# Side-chain replacements in a nanobody against a DUF4258 domain-containing protein

The surface covered by this nanobody was a patch of loops, helix and strands on its target, a DUF4258 domain-containing protein. Nothing was measured in the laboratory: all structures and outcomes were computed.

Target sequence: MTELRYHMEPVMDLSDSVYYRNYRLTRHSIERYIERIGSDLGNMIADLDSSWLFDARNKRAARKVSASVYKSEQSGGWALTNGNAVFIVMPENKRHVIVTTLLMEGFK

Starting binder sequence: QVQLQESGGGVVGPGGSLRLACAFSGRISSISQIAWFRQTPGEERDFVAAIRFDDDSTSYGDFVEGRFTITRDNAKNTVNLQMNFLKPEDTADYYCAALVYDGGGPPKSYWGQGTQVTVSS

Co-folded model of the target and the binder:
């Protein structure tokens, strides 16, 4: 399915992953988004569309969030954020996998 | 690798219009998208609008409420932000940024220096 670059709508497959643009949203990342952000898949996609690279100088980030981003970066990944949701991203062949979702300021 | 320069900021009355331009140069074939952000002193940057280079699709921050339009001019290598019906709360420094994917590794973000928009009577 290498010709899916023009695919503008989410596609669910048998692994419960959702494909959107060059992203693969894992079931875990969607569950964490719903749990932690308190919203739905449609808003997760909208949040991804308005997200930018996580800035390590962000003082609003909970220490656990900054640590998770750092861990991802040590493994060749990165993070995206809209200032509220933080998406941990890893490369997988020609796709960007959203591995999990964190809340910027964390729980508690 | 990518250079960005904003222009078009200024002072305008409420209800007025401004057109911002973001000129981009360097390794432009690696640019995935360009976005506008804005920032007021003491606050985090707010997402304003983005345009994706693969299909020219756009997205907007909720506060835009249809008042701004982001476009790309391929001939001039600019991304423009048309800002209509400006309100005092739109007063901010406006920055353009490029997101660059250059291979299989992490992307890089490049930022301009900003252009001030002031909306006051």
């Amino acid at each position: 399915m290498t010709e899916l670059r023009y695919h503008m709508e989410p596609v669910m497959d048998l692994s419960d992953s959702v494909y959107y643009r060059n992203y693969r949203l894992t079931r875990h990342s969607i569950e964490r988004y719903i749990e932690r952000i308190g919203s739905d898949l449609g808003n997760m996609i909208a949040d991804l569309d308005s997200s930018w690279l996580f800035d390590a100088r962000n003082k609003r980030a909970a220490r656990k969030v900054s640590a998770s981003v750092y861990k991802s970066e040590q493994s060749g990944g990165w993070a995206l954020t809209n200032g509220n949701a933080v998406f941990i991203v890893m490369p997988e062949n020609k796709r960007h996998v959203i591995v999990t979702t964190l809340l910027m300021e964390g729980f508690k | 690798q990518v250079q960005l320069q904003e222009s078009g900021g200024g002072v305008v009355g409420p209800g007025g219009s401004l057109r911002l331009a973001c000129a981009f140069s360097g390794r432009i074939s690696s640019i995935s998208q360009i976005a506008w952000f804005r920032q007021t002193p003491g606050e985090e940057r707010d997402f304003v609008a983005a345009i994706r280079f693969d299909d020219d699709s756009t997205s907007y921050g909720d506060f835009v409420e249809g008042r701004f339009t982001i476009t790309r001019d391929n001939a001039k290598n600019t991304v423009n932000l048309q800002m209509n019906f400006l309100k005092p709360e739109d007063t901010a420094d406006y920055y353009c940024a490029a997101l660059v994917y250059d291979g299989g590794g992490p992307p890089k973000s490049y930022w301009g220096q900003g252009t001030q928009v002031t909306v006051s009577s």

Residues are numbered sequentially along each chain, not by an antibody scheme. In the starting model, the binder's CDR2 loop faced target R21 and D49, while CDR3 lay against target L53, W78 and H96. CDR1, CDR3 and framework residues surrounded target W52. Each variant was made from the best design so far, called the baseline, and compared with it.

## 1. P106W

Binder P106, in CDR3, rested against target G76 and W78. P106W was predicted to be a strongly affinity-reducing replacement. No reliable pose emerged, so new contacts could not be assigned. Tryptophan may have been too bulky here, or the loop may have needed proline's rigidity.

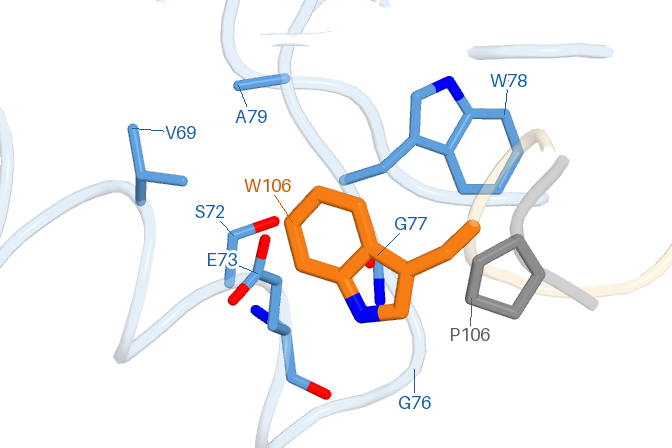
P106W laid onto the earlier pose near target G76, G77 and W78, with the old side chain gray, the new one orange and target residues blue. In every panel, a dashed line is a polar contact in that particular model; the description keeps to bonds found in a majority of the models.

## 2. S109Q

Binder S109, in CDR3, hydrogen-bonded to target W52 and lay against L53. With S109Q, the binder was expected to grip more tightly, and this variant became the baseline.

Glutamine kept the L53 contact and exchanged the W52 bond for one to the L53 backbone, probably through its longer reach. Binder Q33 and E44 gained bonds to the target backbone at S51 and K59, respectively. Binder F47 met target W52, while binder Q33, A35 and A97 left it. The benefit may therefore have reflected a wider settling of the interface.

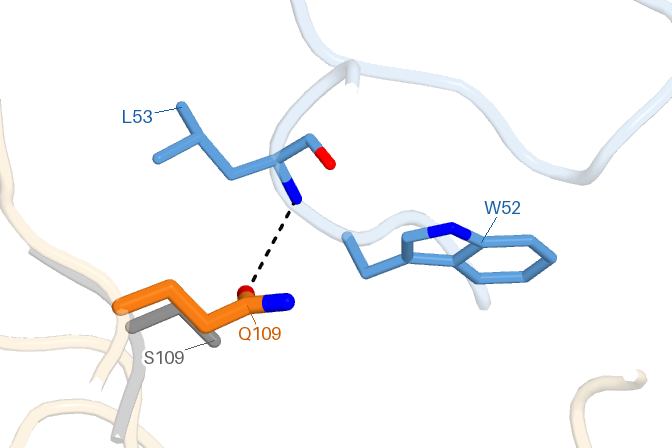
S109Q beside target W52 and L53.

## 3. S57D

Binder S57, in CDR2, touched target H7 and hydrogen-bonded to R21. The computed verdict on S57D was greatly reduced binding. Aspartate formed a salt bridge with target R21 but sat near the negatively charged D49. Binder E44 lost its bond to target K59, and binder S59 its packing against target S50. Charge repulsion plausibly outweighed the new ion pair.

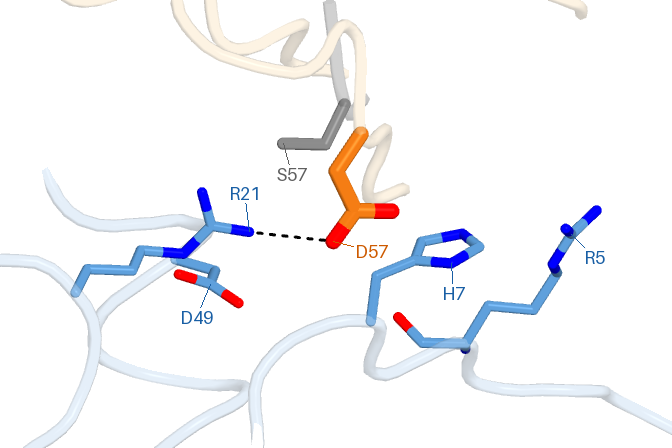
S57D with target H7, R21 and D49.

## 4. S57E

S57E put a longer acid in place of the same serine, which contacted target H7 and R21. The prediction suggested that this binder held the target less well. Glutamate only grazed R21, giving up serine's contacts for little return. Both acids thus seemed less suitable than a small neutral side chain, perhaps because binder D54 and D55 already supplied negative charge nearby.

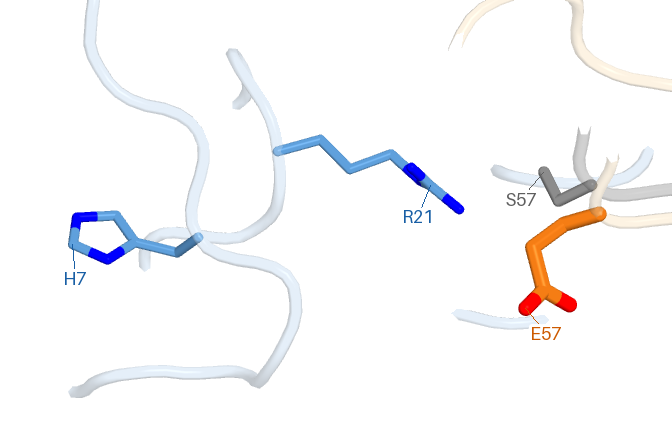
S57E near target H7 and R21.

## 5. D55V

Binder D55, in CDR2, formed a salt bridge with target R21. For D55V, predicted affinity fell. Valine lay against target R21 and D49 but could not pair with a charge. The hydrogen bonds from binder S57 to target R21 and binder Q109 to target L53 also disappeared. Nonpolar contact was apparently a poor substitute for the salt bridge.

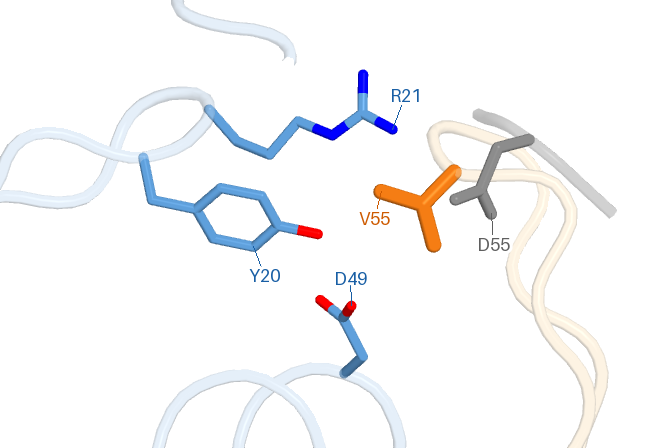
D55V near target Y20, R21 and D49, with the old binder laid onto the new pose.

## 6. Y101H

Binder Y101, in CDR3, packed against target W78 and H96. Y101H was modelled as an affinity-reducing replacement. Histidine retained only the H96 contact, although binder D54 gained a hydrogen bond to target Y6. The smaller, more polar ring probably could not span both target rings.

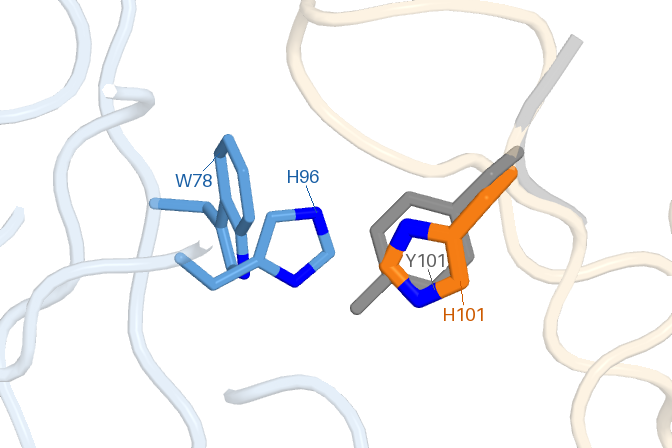
Y101H beside target W78 and H96.

## 7. G104P

Binder G104, in CDR3, made only glancing contact with target P91. With G104P, the binder was expected to grip about as tightly as the baseline, which was retained. Proline merely brushed target W78 and P91. This peripheral position seemed to tolerate a stiffer backbone without profiting from it.

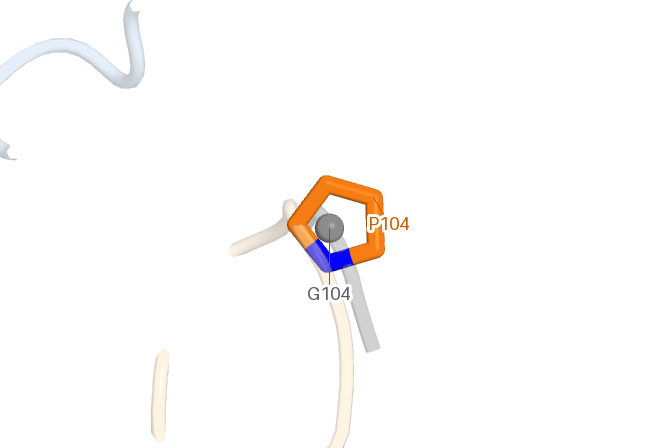
G104P, with no target residue close enough to be drawn.

## 8. D55Y

D55Y placed an aromatic ring where the binder's aspartate had paired with target R21. The computed verdict was reduced binding. Tyrosine lay against R21 and hydrogen-bonded to target N22, including its backbone. However, R21 also lost its salt bridge with binder D54 and its bond with binder S57, though it no longer sat near the like-charged binder R52. As with valine, new contacts apparently failed to compensate for removing the acid.

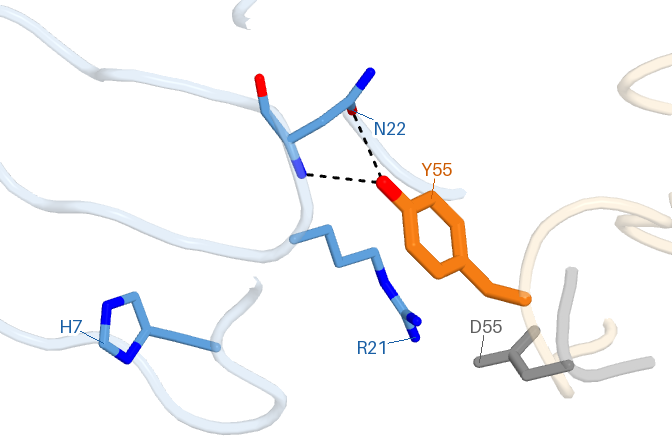
D55Y with target H7, R21 and N22.

## 9. P107W

Binder P107, in CDR3, lay against target W78. With P107W, the model suggested far poorer binding. The binder adopted a different pose, in which tryptophan met target I30, I34 and L41. These hydrophobic contacts were no addition to the original interface, which probably could not accommodate the large ring or the altered loop.

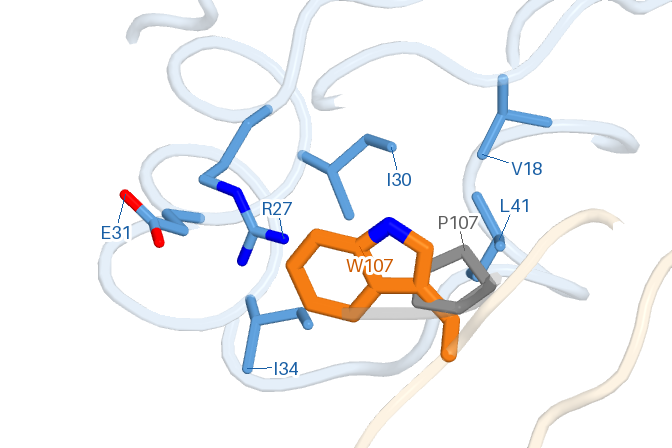
P107W near target I30, I34 and L41, with the old binder laid onto the new pose.

## 10. Y101T

Y101T removed the binder ring that had spanned target W78 and H96. Predicted affinity fell relative to the baseline. Threonine made no persistent target contact, and the bond from binder D54 to target Y6, seen also with histidine, again did not compensate. Both results pointed to a need for a large aromatic side chain.

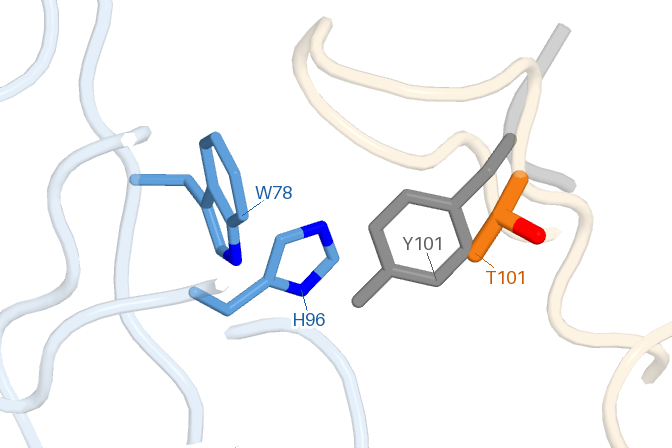
Y101T near target W78 and H96.

## 11. S59Y

Binder S59, in CDR2, hydrogen-bonded to the backbone of target D49 and touched S50. S59Y was predicted to be affinity-enhancing and was carried forward alongside S109Q. Tyrosine hydrogen-bonded to D49 while packing against both D49 and S50. Broader coverage of this helical segment, with a polar bond preserved, likely outweighed the loss of the bond between binder S57 and target R21.

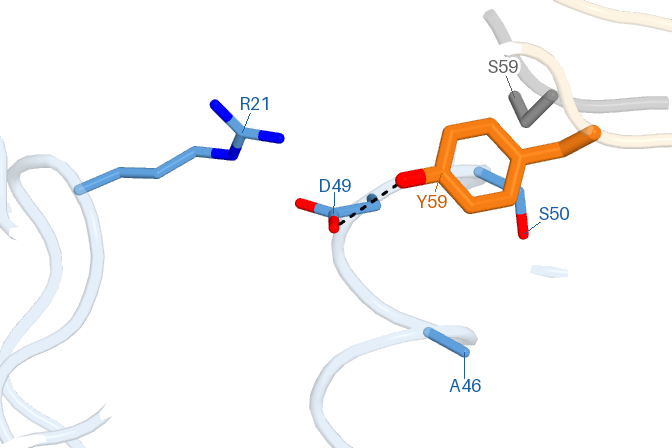
S59Y beside target D49 and S50.

## 12. Y59I

The binder's new Y59 covered target D49 and S50 and hydrogen-bonded to D49. With Y59I, the binder was expected to grip far more loosely. Isoleucine touched both residues but offered no hydrogen bond. Binder R52 lost its packing and backbone bond with target D49, and binder E44 its bond to target K59, although binder S57 regained its bond to target R21. Packing alone appeared insufficient.

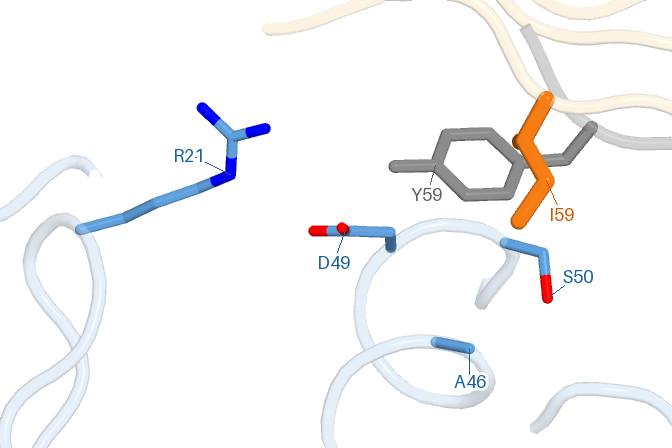
Y59I beside target D49 and S50.

## 13. Y59Q

Y59Q exchanged the same tyrosine, bonded to target D49 and resting on S50, for a flexible amide. The computed verdict was reduced binding. Glutamine touched both residues without forming the hydrogen bond, and binder R52 lost its packing, backbone bond and salt bridge with D49. Tyrosine may therefore have also supported the neighboring arginine. The contacts did not explain why glutamine cost less than isoleucine.

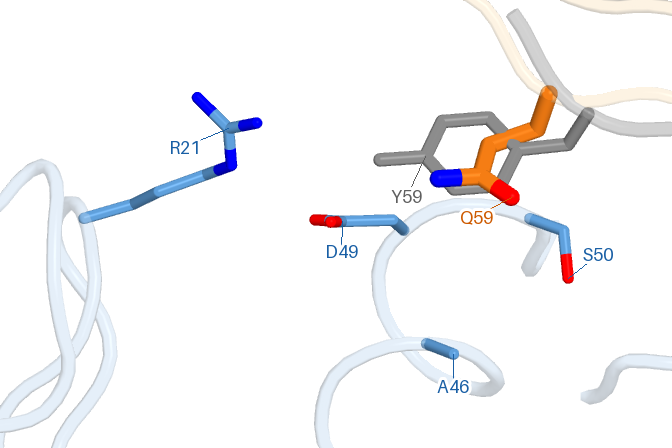
Y59Q beside target D49 and S50.

## 14. A35L

Binder A35, in CDR1, had lacked a stable target contact since S109Q. With A35L, the prediction pointed to better binding, and the replacement joined S109Q and S59Y in the baseline. Leucine reached target W52, probably filling space that alanine left beside the hydrophobic indole ring.

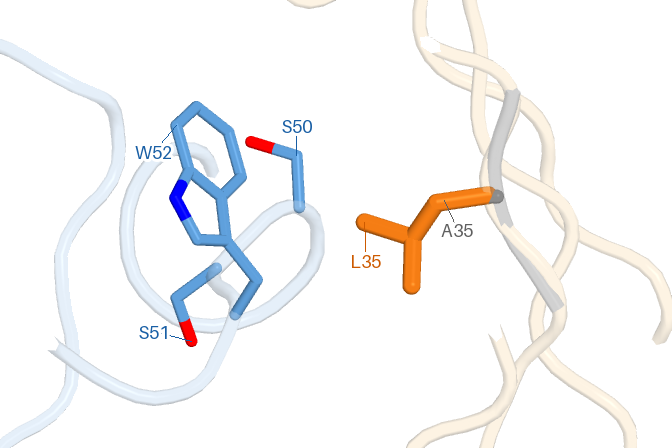
A35L near target S50, S51 and W52.

## 15. R52D

Binder R52, in CDR2, packed against target D49, formed a salt bridge with it and hydrogen-bonded to its backbone. It also touched target R21 despite their like charges. For R52D, predicted affinity fell sharply. The model found no dependable pose. Reversing the charge presumably turned attraction to D49 into repulsion, and the shorter side chain may also have lacked the necessary reach.

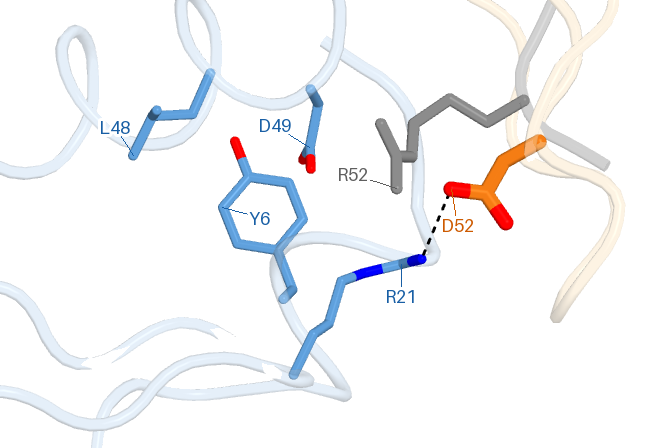
R52D near target R21, L48 and D49.

## 16. G105L

Binder G105, in CDR3, scarcely reached target W78. G105L was modelled as affinity-neutral and was not carried forward. Leucine packed against target W78 and P91, and binder L99 gained contact with target L53. The contacts did not explain why this extra packing brought no benefit.

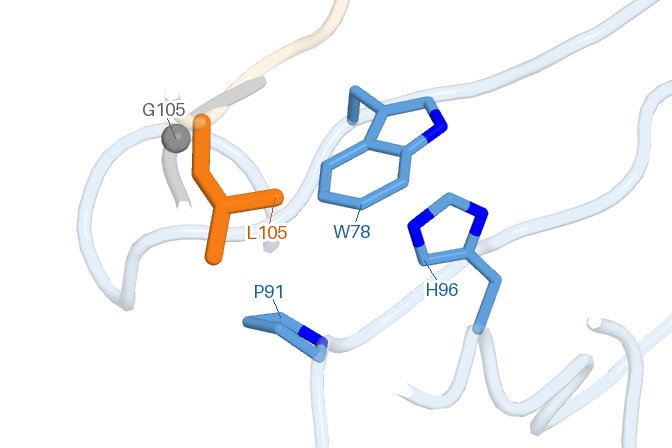
G105L with target W78, P91 and H96.

## 17. P107Y

P107Y introduced an aromatic ring where the binder's proline rested on target W78. The binder was expected to grip far more loosely than the baseline, and no trustworthy pose was obtained. Together with P107W, this suggested that the position needed proline's compactness, its backbone constraint, or both.

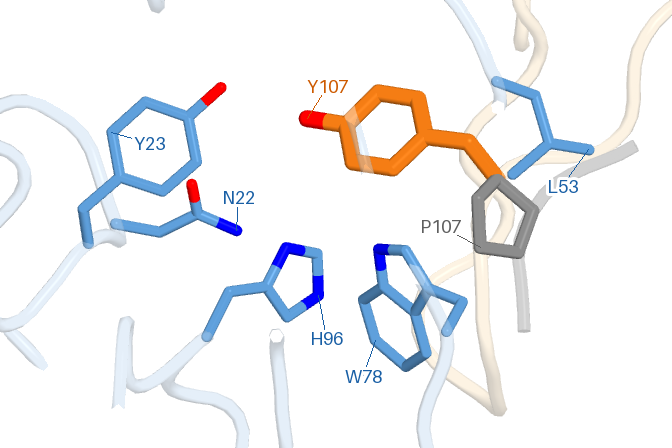
P107Y laid onto the earlier pose near target L53, W78 and H96.

## The resulting design

The best design was A35L+S59Y+S109Q. It was predicted to bind far better than the starting nanobody, with a confidently modelled interface.

Final binder sequence: QVQLQESGGGVVGPGGSLRLACAFSGRISSISQILWFRQTPGEERDFVAAIRFDDDSTYYGDFVEGRFTITRDNAKNTVNLQMNFLKPEDTADYYCAALVYDGGGPPKQYWGQGTQVTVSS

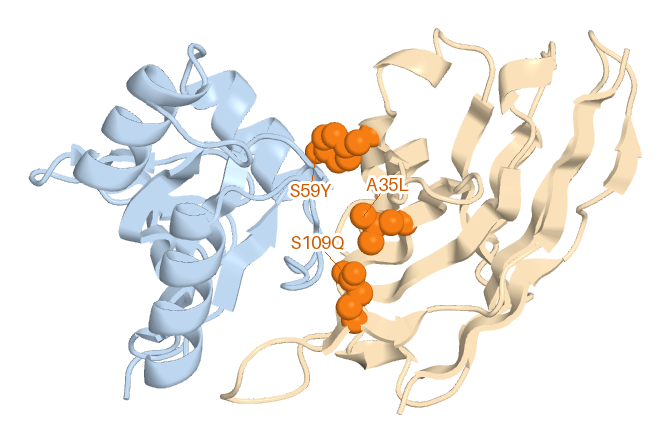
The final complex, with the target pale blue, the binder pale orange and the side chains that differ from the start as orange spheres.

## What this target wants from a binder

Around target R21 and D49, the predictions favored complementary charges: binder D55 for R21 and binder R52 for D49. They preferred a small neutral serine at binder position 57, and at 59 a tyrosine that could both pack and hydrogen-bond.

At target W52, they favored hydrophobic coverage from binder L35, alongside the untested F37 and F47, with binder Q109 reaching the adjacent target L53 backbone. At target W78 and H96, they favored the large ring of binder Y101, with compact P106 and P107 against W78.

The predictions argued against bulky aromatics at those prolines, smaller residues at binder position 101, acids at 52 or 57, and removal of the acid at 55 or the tyrosine at 59. The replacements tried at 104 and 105 offered no predicted advantage. Added contacts were generally favored only when the surrounding charge pairs and the pose survived.